# Side chains at a minibinder interface with a DUF2795 protein

The target is a DUF2795 domain-containing protein from Propionibacteriales, possibly a single domain of it: MSPATADVTVTPTADVVPAEPVTRVEILEILDDAFATGPASRGQLVQAARAQGARREVVSLLEQIPDRHYIHQRQLWVHMPQVPVGL

The starting design is a 93-residue minibinder: SQRLRDLRQYRREIKQYIAILNRQLRQIPEYYGRLIRQARGLPGGPEEIARLRARFRMNYGIIQFMMRDAKTALPEVEELIEAQEEIDAAQAQ

Predicted structure:
């Protein structure tokens, strides 16, 4: 047994097998009630996602949208065009 | 007013969103069609094809729902814009 051979693993971050992609369904489930009381700012959406235990990739996507108020979740997807609906 | 600006931005983004959803309704059948064709030549192909068809139906249905929802929302936002324009006009007088 070679120690180098035993340590060689396929790493998903090596550009071959990416982490499971974020989907719109995942984001909607995380933000389920984020607009329930009215418009939400980017900061409020980030905070709601963190409160729901959202994974880092979801929080990062929300942090990249324009910093303004959003009336409805329908407004988010134009700012995340690479996020698929589902798998 | 700020509310009027927000509503007009919402309208713009709904229109852009409908365009995105239209593109996705065209893309998803082609994507799953390719995956299903690739699976036909492989061991375990029938099981993979069944899985792919189920995922296609789920994703296509969600996009159709989102499209109907967005198209329903657009006239509602137009009404809110018109109402807010009247409020703003009255407050300016």
């Amino acid at each position: 047994m070679s120690p180098a051979t035993a340590d060689v693993t396929v790493t998903p971050t090596a550009d071959v097998v990416p982490a499971e992609p974020v989907t719109r369904v995942e984001i909607l489930e995380i933000l389920d009630d984020a607009f329930a009381t009215g418009p939400a700012s980017r900061g409020q959406l980030v905070q709601a996602a963190r409160a729901q235990g959202a994974r880092r990739e979801v929080v990062s996507l929300l942090e990249q949208i324009p910093d303004r108020h959003y009336i409805h979740q329908r407004q988010l997807w134009v700012h995340m065009p690479q996020v698929p609906v589902g798998l | 007013s700020q509310r009027l600006r927000d509503l007009r931005q919402y309208r713009r983004e709904i229109k852009q969103y409908i365009a995105i959803l239209n593109r996705q309704l065209r893309q998803i059948p082609e994507y799953y069609g390719r995956l299903i064709r690739q699976a036909r030549g492989l061991p375990g192909g029938p099981e993979e094809i069944a899985r792919l068809r189920a995922r296609f139906r789920m994703n296509y249905g969600i996009i159709q729902f989102m499209m109907r929802d967005a198209k329903t929302a657009l006239p509602e936002v137009e009404e809110l814009i018109e109402a807010q324009e009247e409020i703003d006009a009255a407050q300016a007088q």

Binder helix 1 runs past target loop residues Arg68, Ile71 and His72 and a helical surface bearing Arg24, Arg74, Gln75, Trp77 and Val78. Binder helix 2 reaches target Arg74 and the target's tail, Val85 to Leu87. All structures and binding effects here are computed, not measured.

Below, residues belong to the binder unless marked as the target's. Each variant is built on the running best, initially the starting design, and its replacements carry forward only where stated.

## Helix 1 and the surroundings of target Arg74

Problem: Tyr10 rests against target Ile71, His72 and Gln75 and hydrogen-bonds to target Arg74, while Tyr17 lies on target Trp77. Imagine a binder differing only by p.Tyr10Gly/p.Tyr17Asp. How would its affinity compare?

Solution: Predicted affinity is far lower. No reliable binding arrangement emerges, plausibly because both aromatic surfaces are gone and glycine loosens the helix.

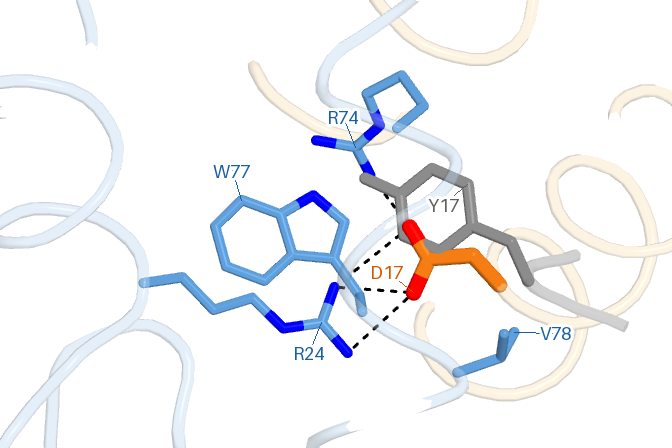
p.Tyr17Asp near target Trp77 and Val78, with the old side chain gray, the new one orange and target residues blue. The close-ups each come from a single predicted structure, whose polar contacts are dashed; the description keeps to bonds found in a majority of the models.

Problem: Leu7 touches target Ile71, and Ala73 touches target Arg74. Does p.Leu7Glu/p.Ala73Gly belong under stronger binder, weaker binder or no change?

Solution: A much weaker binder, as modelled. Glu7 still meets target Ile71, but Gly73 only grazes target Arg74. The binder shifts and Glu13 and Arg55 lose packing, which a new salt bridge from Glu76 to target Arg74 apparently cannot offset.

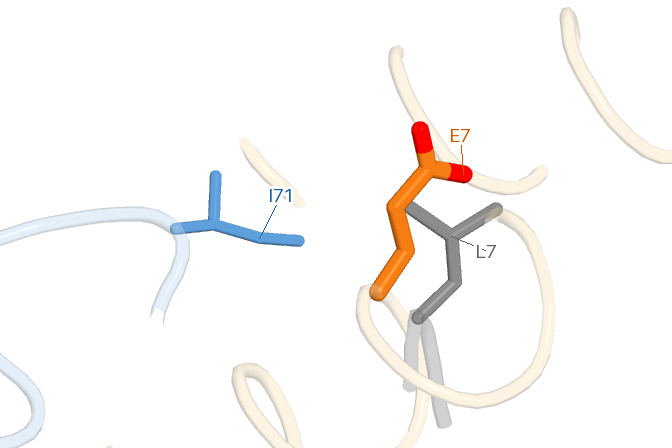
p.Leu7Glu beside target Ile71.

Problem: Asp6, like Tyr10, leans on target Ile71. Would p.Asp6Glu/p.Tyr10Ala bind more weakly than the running best, or more strongly?

Solution: Far more weakly, by prediction, and its placement is uncertain. Alanine can supply neither the ring's packing nor its hydrogen bond, a likely cost, though Glu6 may contribute.

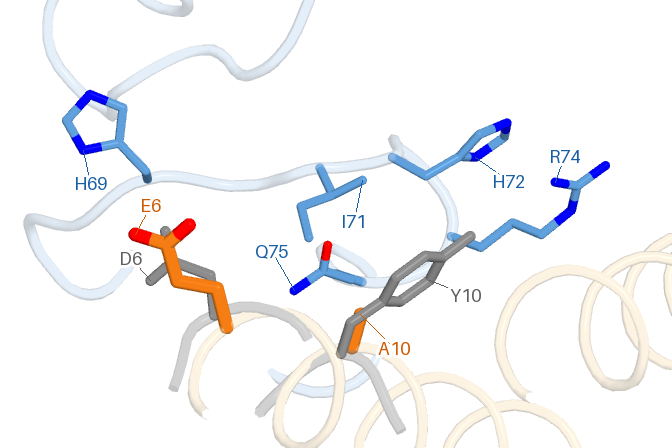
p.Asp6Glu/p.Tyr10Ala near target Ile71, His72 and Arg74.

Problem: Glu13 forms a salt bridge with target Arg68, hydrogen-bonds to target Gln75 and His79, and lies against target Gln75 and Val78. Is p.Asp6Glu/p.Glu13Asp, which also alters a contact with target Ile71, going to bind worse?

Solution: Yes, predicted binding is far worse. Glu6 now touches target His69, and Asp13 keeps only target Gln75. The charge is unchanged, so the shorter acid probably lacks reach.

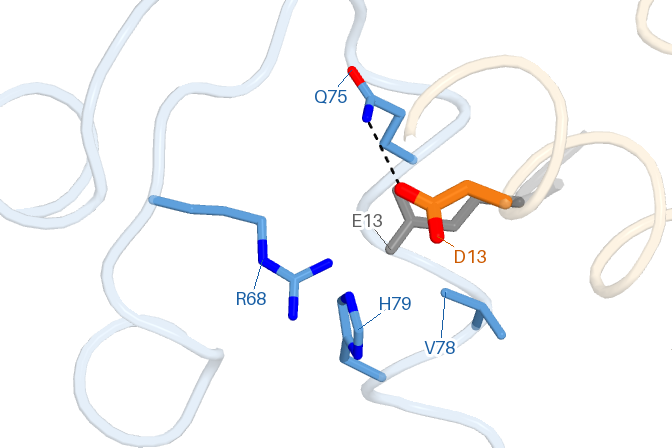
p.Glu13Asp among target Arg68, Gln75, Val78 and His79.

Problem: Tyr10 hydrogen-bonds to target Arg74, and Gln24 to target Arg24. What does p.Tyr10Asp/p.Gln24Asp do to the strength of the complex?

Solution: Nothing notable is predicted. Both hydrogen bonds become salt bridges. Ile14 gains contact with target Arg74 and Ile20 with target Pro81, while Leu7, Asp69 and Ala73 lose contacts and Arg23 comes near the like-charged target Arg24. Gains and losses seem to cancel.

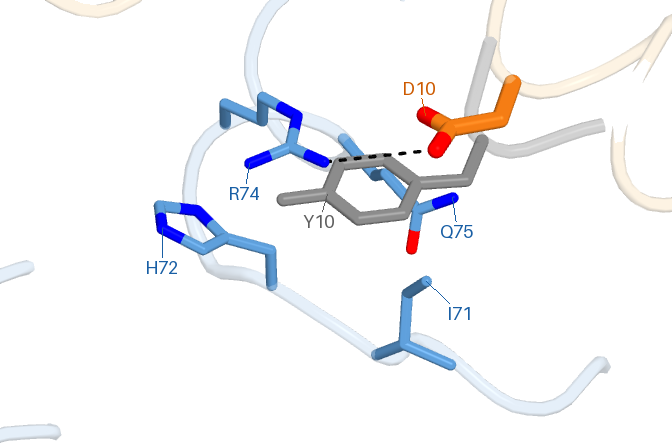
p.Tyr10Asp beside target Ile71, Arg74 and Gln75.

Problem: Target Arg74 holds a salt bridge with Asp69 as well as its hydrogen bond with Tyr10. Is binding gained or reduced with p.Tyr10Asp/p.Asp69Glu?

Solution: Computed binding is greatly reduced, with no dependable structure. Since Asp10 is tolerated alongside Asp24, it may need that compensation, or Glu69 may itself be harmful.

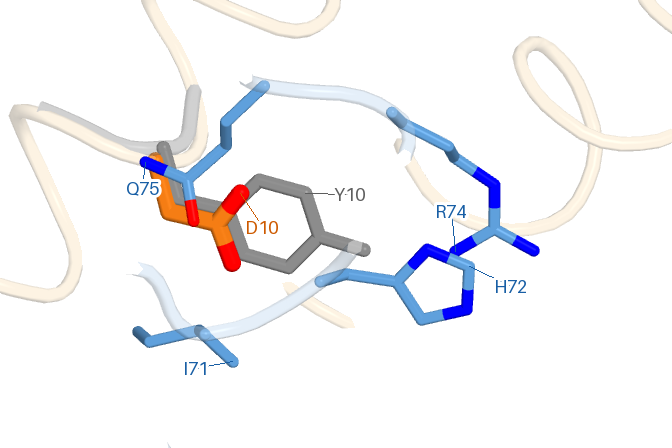
p.Tyr10Asp, overlaid on the earlier design's pose, near target Ile71 and Arg74.

Problem: Asp6 touches target Ile71, and Asp69 pairs with target Arg74. Suppose both become neutral through p.Asp6Asn/p.Asp69Met. How would affinity compare?

Solution: It is expected to be much lower. Asn6 keeps its contact, but Met69 scarcely reaches target Arg74. The binder moves, bringing Tyr10 against that arginine and costing Arg55 its packing on target Leu87. The missing salt bridge is a likely cause.

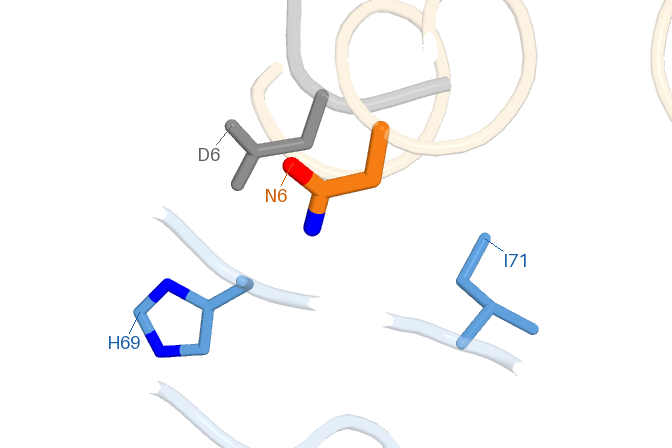
p.Asp6Asn near target His69 and Ile71.

Problem: Tyr10 covers target Ile71, His72 and Gln75, while Arg55 touches target Leu87 and hydrogen-bonds to its backbone. Is p.Tyr10Asn/p.Arg55Leu classed as stronger, weaker or unchanged?

Solution: Far weaker, in the prediction, with no trustworthy pose. Asparagine lacks the ring and leucine's side chain cannot hydrogen-bond, so either could be responsible.

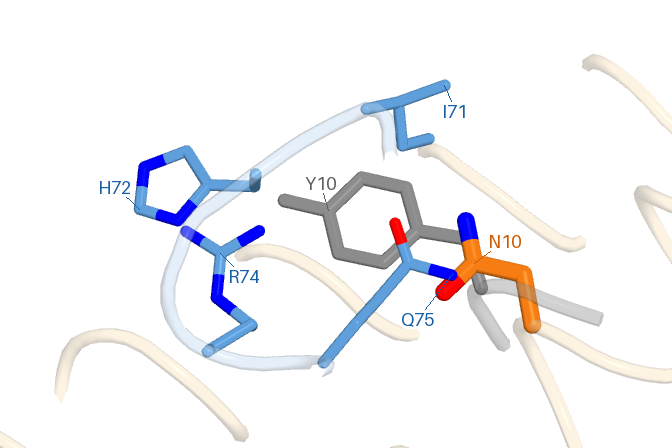
p.Tyr10Asn near target Ile71, His72 and Gln75.

## The patch around target Trp77 and Val78

Problem: Asp6 meets target Ile71, and Tyr17 meets target Trp77. Would p.Asp6Val/p.Tyr17Val bind more weakly or more strongly?

Solution: Much more weakly, the modelling suggests. The valines keep those partners and Val17 adds target Val78, but Leu7 leaves target Ile71 and Gln9 leaves target Arg68. Small and less suited to helices, valine may substitute poorly for a ring.

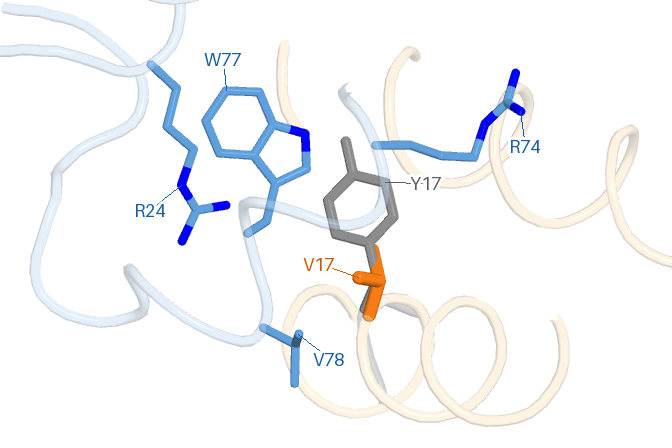
p.Tyr17Val beside target Trp77 and Val78.

Problem: Glu13 engages target Arg68, Gln75, Val78 and His79, whereas Tyr32 has no consistent partner. Will p.Glu13Thr/p.Tyr32Met bind worse?

Solution: Yes, far worse by prediction, and the binder cannot be placed reliably. Threonine lacks glutamate's charge and length, which fits the idea that position 13 needs reach.

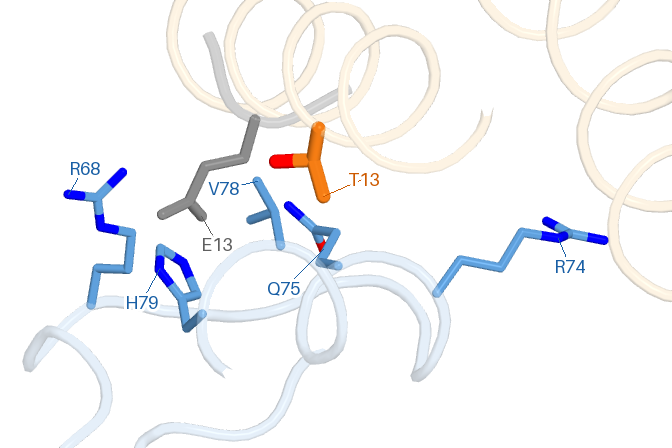
p.Glu13Thr among target Arg68, Gln75 and His79.

Problem: Tyr10 sits among target Ile71, His72 and Gln75, and Ile20 rests on target Val78. What does p.Tyr10Trp/p.Ile20Val do to the complex?

Solution: It weakens the modelled complex greatly, leaving no credible arrangement. Tryptophan may be too bulky here, or valine too short.

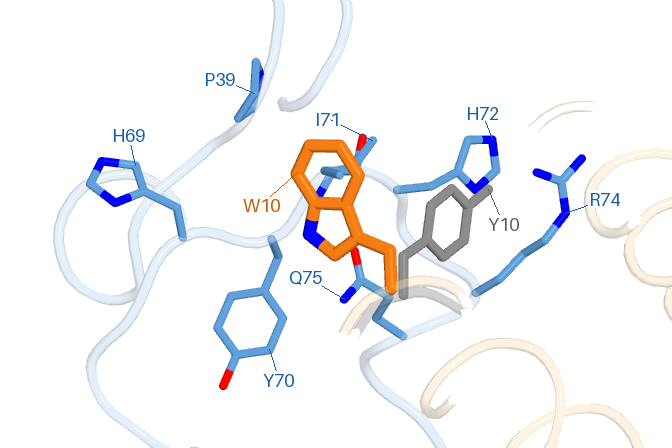
p.Tyr10Trp, overlaid on the earlier design's pose, near target Ile71, His72 and Gln75.

Problem: Gln16 touches target Val78, and Ala70 makes no lasting contact. Is binding gained or reduced with p.Gln16His/p.Ala70Met?

Solution: Reduced, as computed. His16 retains target Val78 and Met70 reaches target Arg74. The binder shifts, with Tyr10 and Tyr17 gaining packing while Glu13, Ile20 and Arg55 lose some. Added bulk may displace existing contacts.

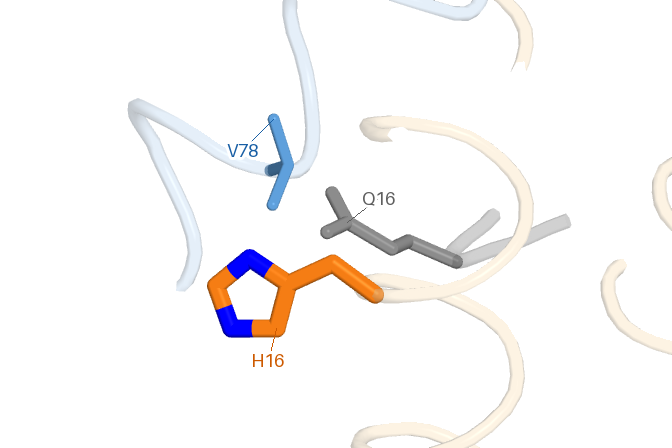
p.Gln16His beside target Val78.

Problem: Tyr17 lies on target Trp77, and Met66 on target Val85. Picture the running best with only p.Tyr17Ala/p.Met66Leu added. How would affinity compare?

Solution: Predicted affinity is far lower. Leu66 keeps target Val85, but Ala17 loses target Trp77 and merely brushes target Arg74 and Val78. The missing ring is the likelier cause.

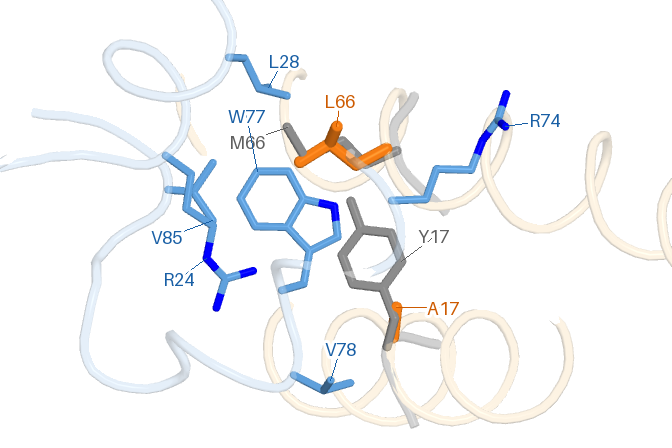
p.Tyr17Ala/p.Met66Leu near target Trp77, Val78 and Val85.

## The target's tail and the arginines facing the binder

Problem: Tyr17 contacts target Trp77, and Ile62 contacts target Val85. Where does p.Tyr17Trp/p.Ile62Val fall: stronger, weaker or no change?

Solution: Weaker, by prediction. Both contacts persist and Trp17 adds target Arg24, while Arg55 loses packing on target Leu87. The loss is milder than in variants without a ring at 17, suggesting that tryptophan partly substitutes.

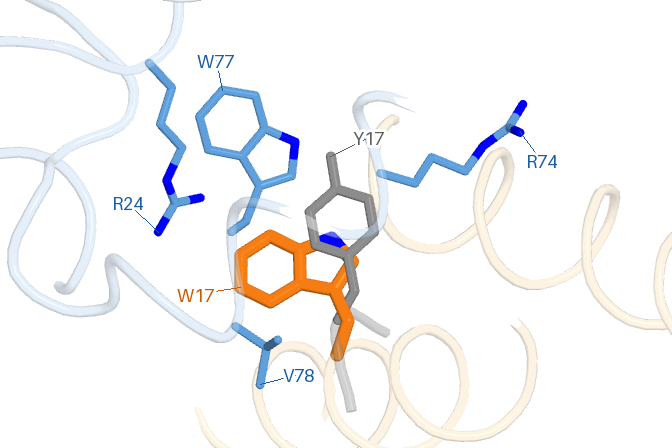
p.Tyr17Trp near target Arg24 and Trp77.

Problem: Ile63 rests against target Val85, and Glu78 has no regular target contact. Would p.Ile63Ala/p.Glu78Lys bind more weakly or more strongly?

Solution: Far more strongly, as predicted, and this becomes the running best. Ala63 hardly touches target Val85, Lys78 finds no stable partner, and Arg55 loses packing on target Leu87. These contacts do not explain the gain, and neither replacement can be credited alone.

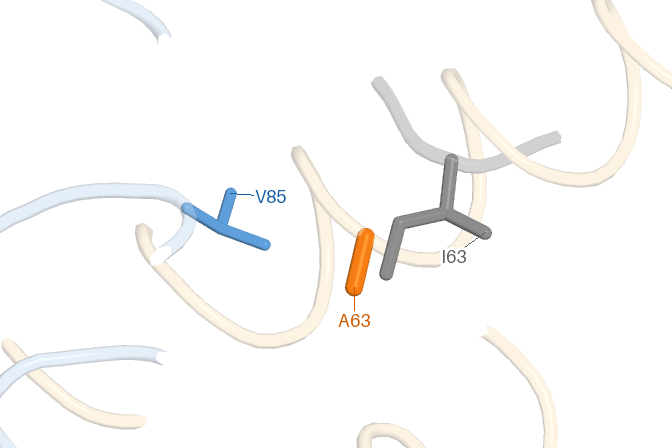
p.Ile63Ala beside target Val85.

Problem: Gln24 hydrogen-bonds to target Arg24, and Ile62 now touches target Val25 and Val85. Is p.Gln24Asp/p.Ile62Thr going to bind worse?

Solution: No, it is expected to bind better, and both replacements carry forward. Asp24 forms a salt bridge with target Arg24 and, like Thr62, touches target Val85. Ile20 gains target Pro81, while Met66 loses target Arg24. The charge pair plausibly helps, as it may alongside Asp10, but is never tested alone.

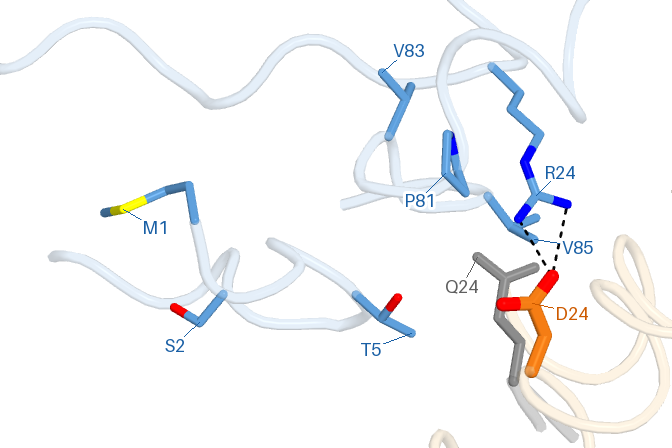
p.Gln24Asp near target Arg24, Pro81 and Val85.

Problem: Ile28 has no persistent contact, and Tyr31 only skims target Ala6 and Asp7. What does p.Ile28Met/p.Tyr31Arg do to the strength of the complex?

Solution: Nothing notable is predicted, so the running best stands. Met28 reaches target Val85, while Arg31 forms no lasting pair with target Asp7. These positions seem peripheral.

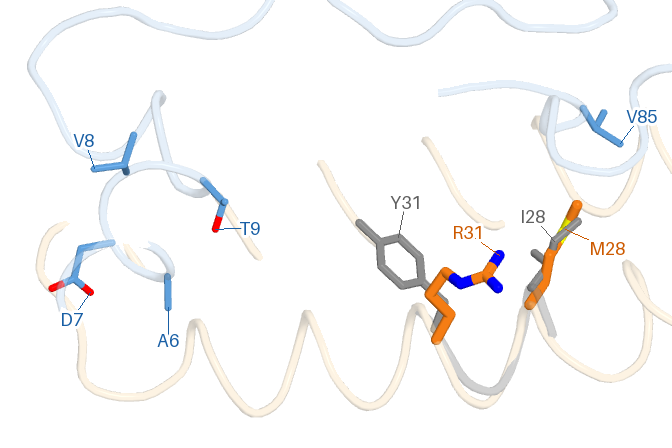
p.Ile28Met/p.Tyr31Arg near target Ala6, Asp7 and Val85.

Problem: Leu21 grazes target Arg24, and Asp69 pairs with target Arg74. Is binding gained or reduced with p.Leu21His/p.Asp69Gly?

Solution: Modelled binding is reduced. His21 remains a marginal contact, and Gly69 gives up the salt bridge. Tyr17, Ile20 and Met66 lose target Arg74, Pro81 and Val85, respectively. Lost charge and a more flexible helix could both contribute.

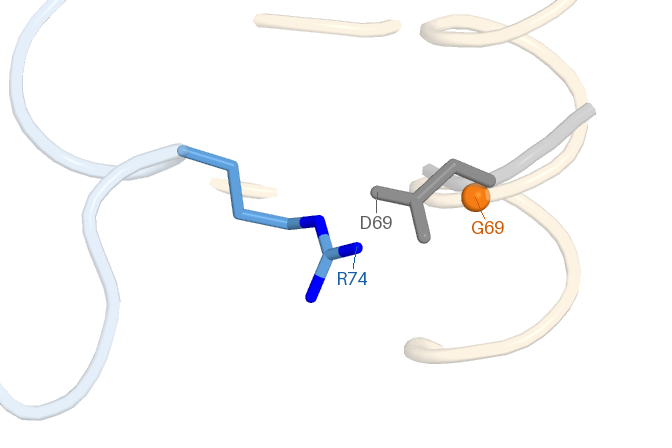
p.Asp69Gly beside target Arg74.

## The whole interface

The best design overall, predicted to bind far better than the start, carries p.Gln24Asp/p.Ile62Thr/p.Ile63Ala/p.Glu78Lys: SQRLRDLRQYRREIKQYIAILNRDLRQIPEYYGRLIRQARGLPGGPEEIARLRARFRMNYGTAQFMMRDAKTALPEVKELIEAQEEIDAAQAQ

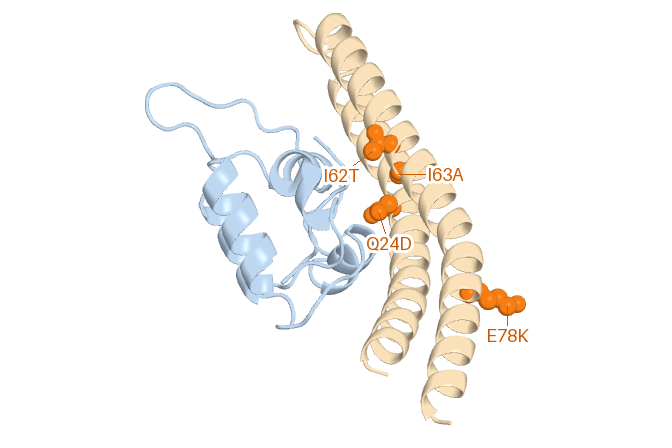
The final complex, with the target pale blue, the binder pale orange and side chains that differ from the start as orange spheres.

Because every variant pairs two replacements, preferences at single positions are inferences. On helix 1, the predictions favor a long acid at 13 for target Arg68, Gln75 and His79, with tyrosines at 10 and 17 against target Ile71 and Trp77, respectively. Aspartate at 10 is tolerated only in the variant that also has Asp24. Ile20 supplies nonpolar contact with target Val78 and Pro81.

They also favor aspartates at 24 and 69, facing target Arg24 and Arg74. Near target Val85, the preferred design keeps Met66 and uses the smaller Thr62 and Ala63, the latter paired with Lys78 outside the contact surface.

The changes to avoid, on these predictions, are shortening Glu13, removing the ring at 17, neutralizing Asp69 and putting glycine into the helices. Extra bulk offers no easy gain, since variants with tryptophan at 10 or 17, or methionine at 70, are all predicted to bind worse.